# Shaping a nanobody against a HEAT repeat protein

The target was a HEAT repeat domain-containing protein from Syntrophomonadaceae, possibly just one domain of it. Its binding site was a largely helical surface where hydrophobic side chains lay alongside acidic ones.

Target sequence: MSKFDFIDGKIDEDQIQLWCEEFFFNMLNLLNAFFSHVDIKDAAERMSLIPFDQLVCDQLQDESEEVRAIASKRIMELAEIEISHLEAYGD

Starting nanobody: EVQLVESGGGLVQPGGSLTLSCAASGFTFSSSIMAWYRQAPGKKRELVAYISQRGTTFYMKSVKGRFTISRDNAKNSVYLQMNSLRAEDTAVYYCAALDFTGIQAYWGQGTLVTVSS

Predicted starting complex, target first:
């Protein structure tokens, strides 16, 4: 069963975006708890260890390829923004 | 049931070597980050080393060049080779896993390493 509502047979990309944001936050919380606070300069490197694309595809394996493609794109965009932010902080 | 079982701890003289092992079960080992932490009495637990699912490694500065972390996905095991041991390496060493598939972290019960004359 799909996790997302379809409107007139079309994917609601806003629902996919919201799911991606919640999943992203949960993964960051898991990462931060696991590594404990260490050096902030290492945070971007540690975050880059999360295989977000693969994890999203695994979590949405029962969805269509179109849903997974949208989610994969959106989660990678979130990850790139956060990594860039963490690397700038380390300048 | 998830299990992380450490072994290989013991008493060793300064300059000596030990190999710690951790056997894992109950989760997807090959897609997990594996780590060794240690905690000396009265001190905060600290990350010693980790190895990613793809084999990328990290070491804390005080052990870099002396310790080597490795994994064997066929045996669901992670290892810590400890060489040139020093008194300050005395601690309980914990195996830990970050399981991305199960969205959880797991911790072993620890194995004691004592470096003393």
């Amino acid at each position: 069963m799909s996790k997302f509502d379809f409107i007139d047979g079309k994917i609601d990309e806003d629902q996919i975006q919201l799911w991606c944001e919640e999943f992203f936050f949960n993964m960051l919380n898991l990462l931060n708890a696991f590594f404990s606070h260490v050096d902030i300069k290492d945070a971007a490197e540690r975050m880059s260890l999360i295989p977000f694309d693969q994890l999203v595809c695994d979590q949405l394996q029962d969805e269509s390829e179109e849903v997974r493609a949208i989610a994969s794109k959106r989660i990678m965009e979130l990850a790139e923004i956060e990594i860039s932010h963490l690397e700038a902080y380390g300048d | 049931e998830v299990q992380l079982v450490e072994s290989g701890g013991g008493l060793v003289q300064p300059g000596g070597s030990l190999t710690l092992s951790c056997a894992a079960s109950g989760f997807t080992f090959s897609s997990s980050i594996m780590a060794w932490y240690r905690q000396a009495p009265g001190k905060k637990r600290e990350l010693v080393a980790y190895i990613s699912q793809r084999g990328t490694t990290f070491y804390m500065k005080s052990v870099k060049g002396r310790f080597t972390i490795s994994r064997d996905n066929a045996k669901n095991s992670v290892y810590l080779q400890m060489n040139s041991l020093r008194a300050e390496d005395t601690a309980v060493y914990y195996c830990a896993a970050l399981d991305f598939t199960g969205i959880q972290a797991y911790w072993g019960q620890g194995t004691l390493v004592t470096v003393s004359s």

Numbering runs sequentially along each chain, rather than following an antibody scheme. At the start, the binder's Ala35, Ala96, Leu98, Ala105 and Trp107 surrounded target Phe34, while its framework Tyr37 hydrogen-bonded to that residue's backbone. All three binding loops, CDR1 to CDR3, touched the target.

The structures and binding effects described here were computed, not measured. Each step made one or more swaps in the best design so far, called the reference.

## 1. Thr56→Lys

The interface after Thr56→Lys was plausibly about as stable as before. In CDR2, threonine had no lasting contact, whereas lysine formed a salt bridge with target Glu45. The cost of shedding water and restraining a flexible side chain may have offset the attraction. The starting design remained the reference.

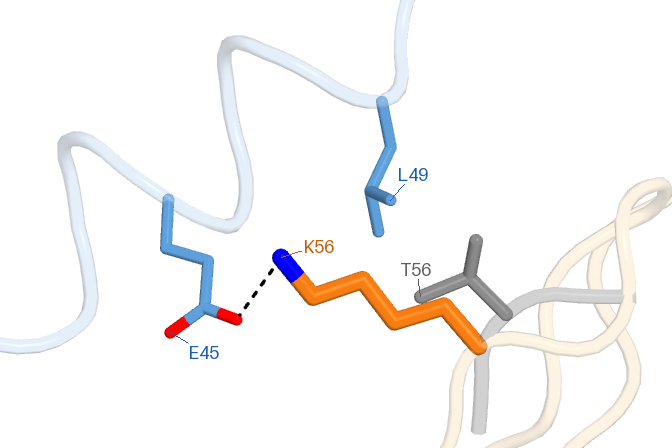
Thr56→Lys, with the old side chain in gray, the new one in orange, and target Glu45 and Leu49 in blue. The close-ups each come from a single predicted structure, whose polar contacts are dashed; the text follows the consensus of the predictions, so the two can differ.

## 2. Gln53→Val, Thr101→Ser and Ile103→Met

Together, Gln53→Val, Thr101→Ser and Ile103→Met were expected to strengthen the complex. In CDR3, Ile103 had touched only target Met27, while the longer methionine also reached Phe23 and Leu30. In CDR2, Val53 settled against target Pro51, which glutamine had only grazed. Binder position 101 traded a faint contact with target Gln59 for one with Leu55.

Broader hydrophobic contact probably helped, though no single swap could take the credit. All three were carried forward.

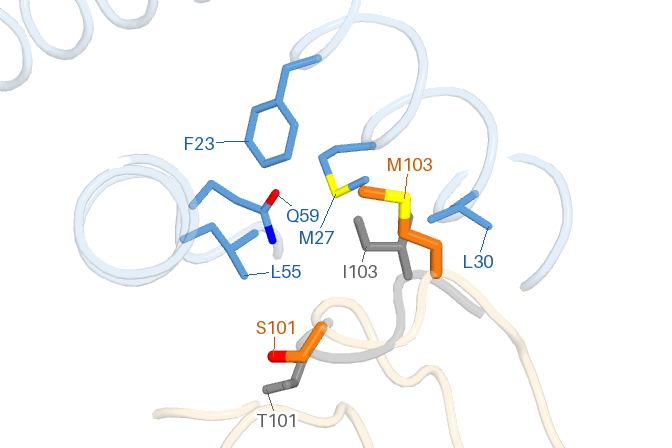
Ile103→Met and Thr101→Ser beside target Phe23, Met27, Leu30, Leu55 and Gln59.

## 3. Leu98→Tyr

The predicted binding outcome for Leu98→Tyr was a large loss against the reference. This CDR3 leucine had nestled among target Leu30, Leu31 and Phe34. The variant could not be placed reliably, so its contacts were unknown, but a long ring with a polar tip probably fitted that hydrophobic cluster poorly. Leucine stayed.

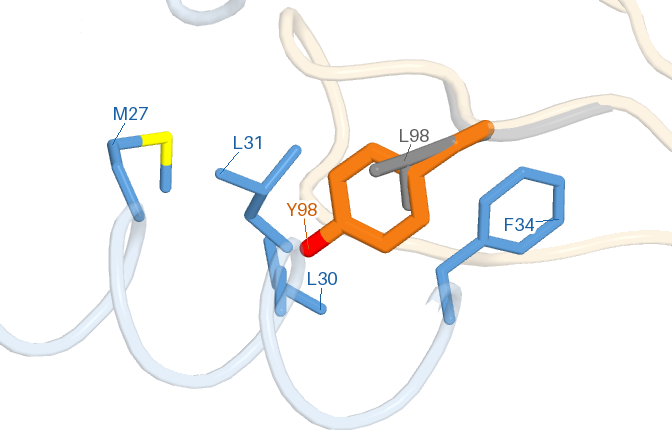
Leu98→Tyr laid onto the earlier design's pose, with target Met27, Leu30, Leu31 and Phe34.

## 4. Ala96→Ile

In predicted binding, Ala96→Ile made the nanobody far inferior to the reference. Alanine, at the base of CDR3, had sat directly against target Phe34, and no dependable arrangement emerged with isoleucine. Presumably the space suited a methyl group and was too tight for a branched side chain. The swap was dropped.

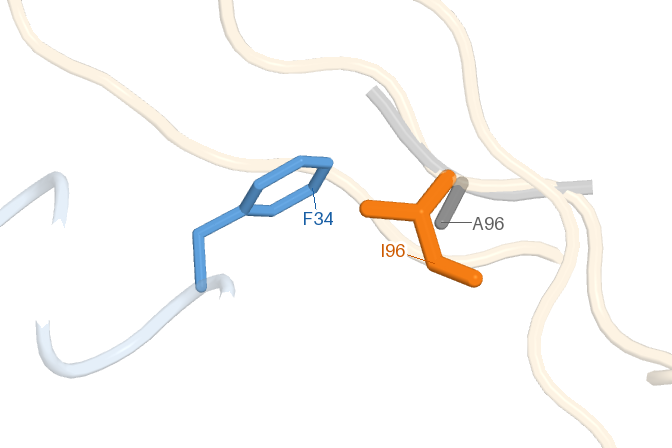
Ala96→Ile next to target Phe34.

## 5. Phe100→Val

For this binder, Phe100→Val greatly hindered modelled binding. The CDR3 ring had spanned target Met27, Ile50, Pro51 and Leu55. Valine was probably too short to cover that patch, although the variant's position was too uncertain to show this. Phenylalanine was retained.

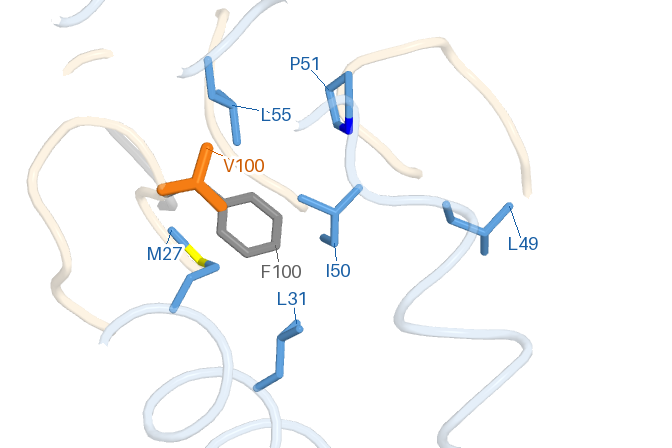
Phe100→Val among target Met27, Ile50, Pro51 and Leu55.

## 6. Ile33→Trp

Computed binding strength with Ile33→Trp was lower than for the reference. In CDR1, isoleucine had rested on target Phe35, and tryptophan added Arg46, Leu49 and Ile50. Neighbouring contacts shifted too: some formed, but binder Tyr50, Val53 and Leu98 lost target Leu49, Pro51 and Leu31, respectively. The bulky ring may have gained its contacts at the expense of the surrounding fit, and it was not kept.

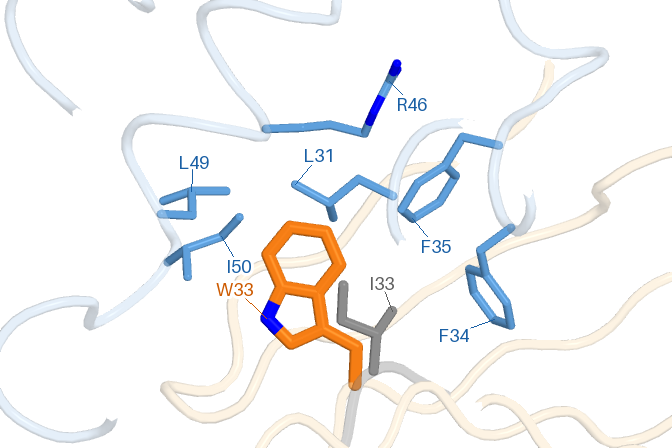
Ile33→Trp with target Phe35, Arg46, Leu49 and Ile50.

## 7. Thr56→Lys

After Thr56→Lys, now made alongside the swaps from step 2, the modelled interface was more stable. Threonine had again lacked a steady partner, while lysine lightly brushed target Glu45 and Ser48. The binder's framework Tyr37 and Leu47 picked up target Asp39, though Leu47 lost target Val38 and Phe100 lost target Met27.

A positive charge plausibly suited this acidic neighbourhood, but the contacts did not clearly explain the difference from step 1. Lys56 joined the reference.

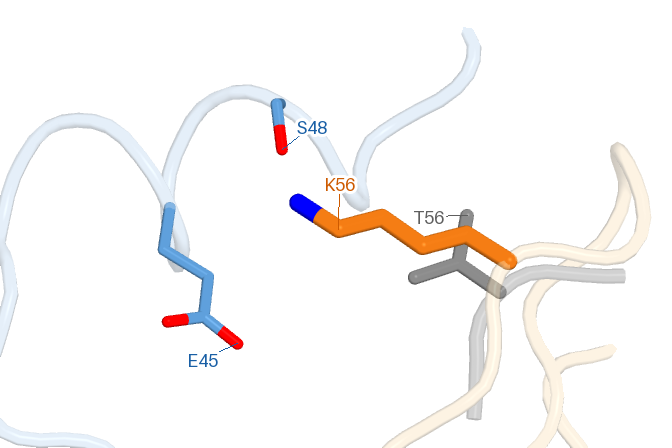
Thr56→Lys near target Glu45 and Ser48.

## 8. Asp99→Ile, Phe100→Met and Gln104→Ile

The CDR3 swaps Asp99→Ile, Phe100→Met and Gln104→Ile were expected to weaken the complex severely. Binder Asp99 and Gln104 had only skimmed target Leu30, while Phe100 had covered target Ile50, Pro51 and Leu55. The variant had no trustworthy bound structure. Losing the ring was one possible cause, but the two isoleucines could also have reshaped the loop. None was kept.

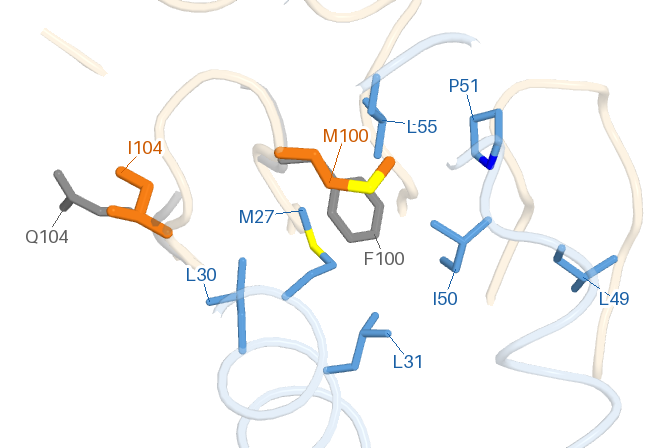
Phe100→Met and Gln104→Ile with target Leu30, Ile50, Pro51 and Leu55.

## 9. Phe58→Ile, Asp99→Glu and Ser101→Gly

Against the reference, Phe58→Ile, Asp99→Glu and Ser101→Gly brought a large predicted loss. The original residues had made only glancing contacts: CDR2's Phe58 with target Asp39 and Glu45, and CDR3's Asp99 and Ser101 with target Leu30 and Leu55, respectively. With the variant's placement unresolved, contacts offered little explanation, though glycine might have loosened CDR3. The reference stood.

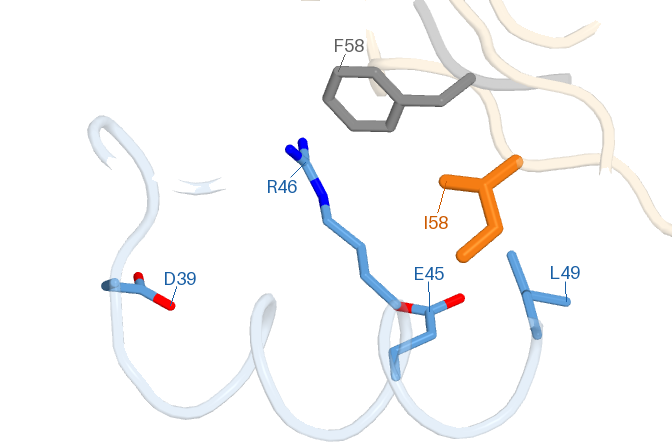
Phe58→Ile beside target Asp39, Glu45, Arg46 and Leu49.

## 10. Arg54→Asp, Phe100→Leu and Ala105→Asp

Arg54→Asp, Phe100→Leu and Ala105→Asp left the design inferior to the reference in predicted binding. In CDR2, Arg54's salt bridge with target Asp53 disappeared. Leu100 still reached the target's hydrophobic patch, while Asp105 put a charge against target Phe34, where alanine had been. Any of these could have contributed, and all were discarded.

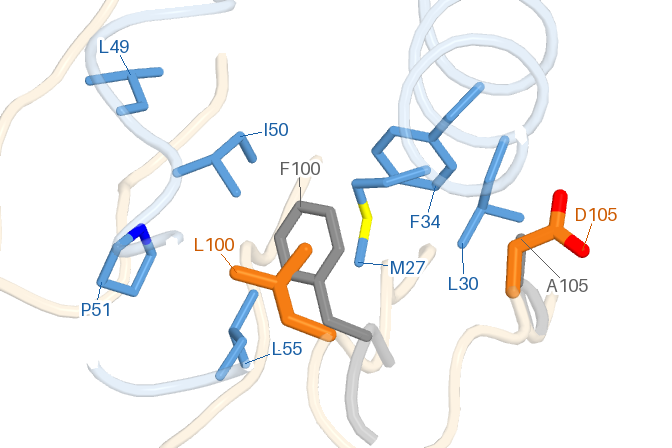
Phe100→Leu and Ala105→Asp with target Met27, Phe34, Ile50, Pro51 and Leu55.

## 11. Phe100→Leu

On its own, Phe100→Leu hindered predicted binding. Leucine held on to target Ile50 and Leu55 but missed Pro51, and the binder's framework contacts with target Asp39 lapsed. Hydrophobic character alone apparently could not replace the breadth of an aromatic ring, so Phe100 stayed.

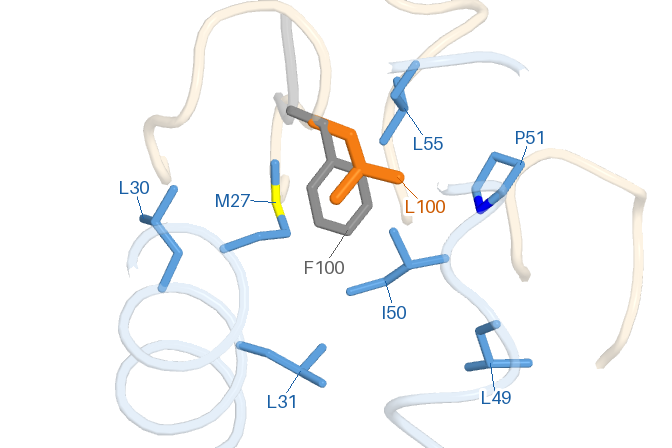
Phe100→Leu facing target Ile50, Pro51 and Leu55.

## 12. Arg54→Glu

Modelled binding strength for Arg54→Glu was lower than for the reference. Arginine had paired with target Asp53, whereas glutamate found no steady partner. The binder's hydrogen bonds to target Asp39 and Glu45 also vanished. As with aspartate in step 10, reversing the charge probably turned attraction into repulsion. Arginine was retained.

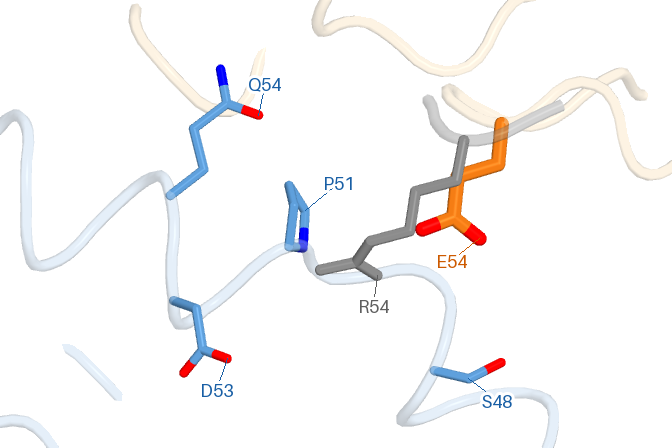
Arg54→Glu near target Ser48, Pro51, Asp53 and Gln54.

## 13. Ser31→Leu

The interface after Ser31→Leu was predicted to be more stable. This CDR1 serine had made no sustained contact, but leucine lay against target Gln54, Leu55 and Asp58. Binder Ser101 also gained hydrogen bonds to target Asp58 and Gln59, the latter involving backbone, although bonds to target Asp39 and Glu45 were lost.

The larger side chain likely extended the interface along the helix and may have helped seat CDR3. This design became the reference.

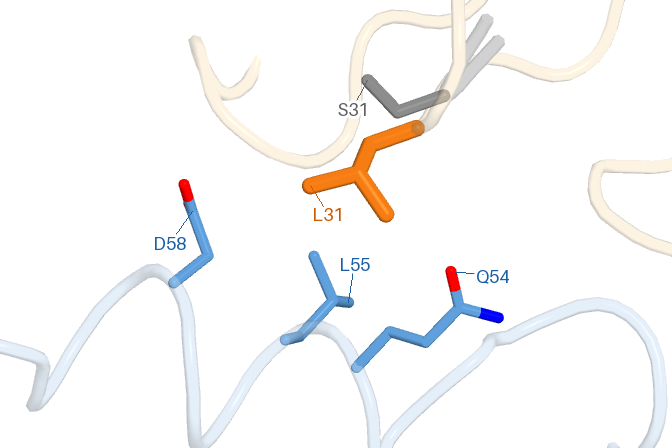
Ser31→Leu alongside target Gln54, Leu55 and Asp58.

## 14. Arg54→Phe, Leu98→Thr and Ala105→Ile

Arg54→Phe, Leu98→Thr and Ala105→Ile were expected to weaken the complex greatly. Phe54 touched target Pro51 and Gln54 but could not replace the salt bridge. Thr98 kept target Phe34 while losing Leu30 and Leu31, and Ile105 reached beyond target Phe34 to Leu30 and Ala33. The added contacts seemingly failed to offset the losses, though the swaps' effects could not be separated. The reference was unchanged.

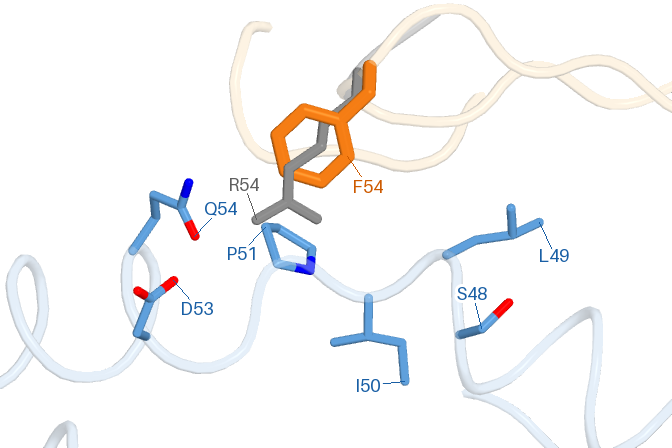
Arg54→Phe with target Pro51, Asp53 and Gln54.

## 15. Phe100→Leu

Made in the updated reference, Phe100→Leu gave inferior predicted binding. Leucine preserved contact with target Met27 and Leu55 but gave up Ile50 and Pro51. Its exact partners varied between designs, suggesting that it filled this patch less consistently than phenylalanine did. The ring stayed.

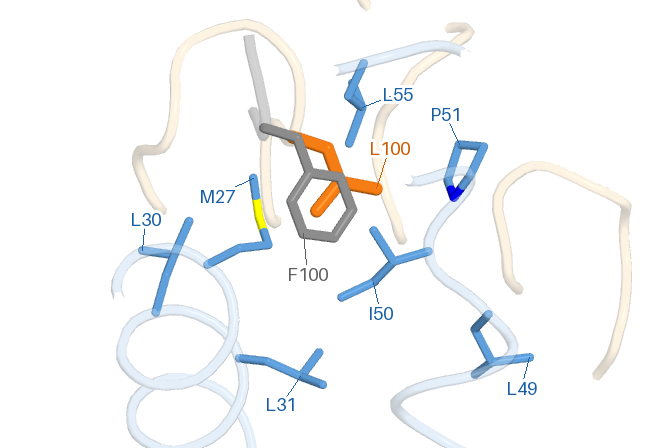
Phe100→Leu amid target Met27, Ile50, Pro51 and Leu55.

## 16. Ser101→Thr

The computed binding outcome for Ser101→Thr was roughly a wash. Serine's hydrogen bonds to target Asp58 and Gln59 gave way to light contacts with those residues and Leu55, and binder Leu31 lost target Asp58. Those bonds may have added little net stability, perhaps because water could replace them. Serine remained.

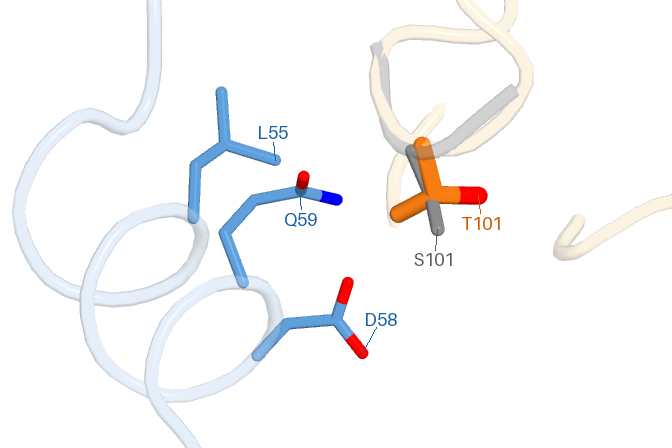
Ser101→Thr near target Leu55, Asp58 and Gln59.

## The resulting design

The best design overall came from step 13 and carried Ser31→Leu, Gln53→Val, Thr56→Lys, Thr101→Ser and Ile103→Met. It was predicted to bind far better than the starting nanobody, with a confidently modelled interface in which Lys56 formed a salt bridge to target Glu45.

Final sequence: EVQLVESGGGLVQPGGSLTLSCAASGFTFSLSIMAWYRQAPGKKRELVAYISVRGKTFYMKSVKGRFTISRDNAKNSVYLQMNSLRAEDTAVYYCAALDFSGMQAYWGQGTLVTVSS

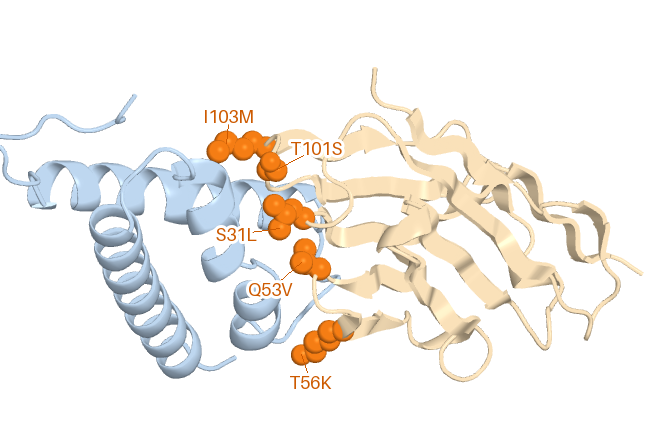
The final complex, with the target in pale blue, the binder in pale orange and the side chains that differ from the start as orange spheres.

## What this target wants from a binder

The predictions favored a closely fitted hydrophobic core. That meant a small alanine at binder position 96 against target Phe34, leucine at 98 among target Leu30, Leu31 and Phe34, and phenylalanine at 100 across target Met27, Ile50, Pro51 and Leu55. Binder Leu31 usefully extended the contact surface. Binder Val53 and Met103 also belonged to a favored combination, though neither was tested alone.

Around that core, the predictions preferred positive charges facing acids: Arg54 for target Asp53 and, depending on the rest of the design, Lys56 for target Glu45. Binder position 101 accepted serine or threonine.

They argued against extra bulk at binder positions 33 and 96, tyrosine at 98, smaller aliphatic residues at 100, and a negative charge at 54. The added bulk that most clearly helped predicted binding, at binder position 31, reached new surface while leaving the core intact.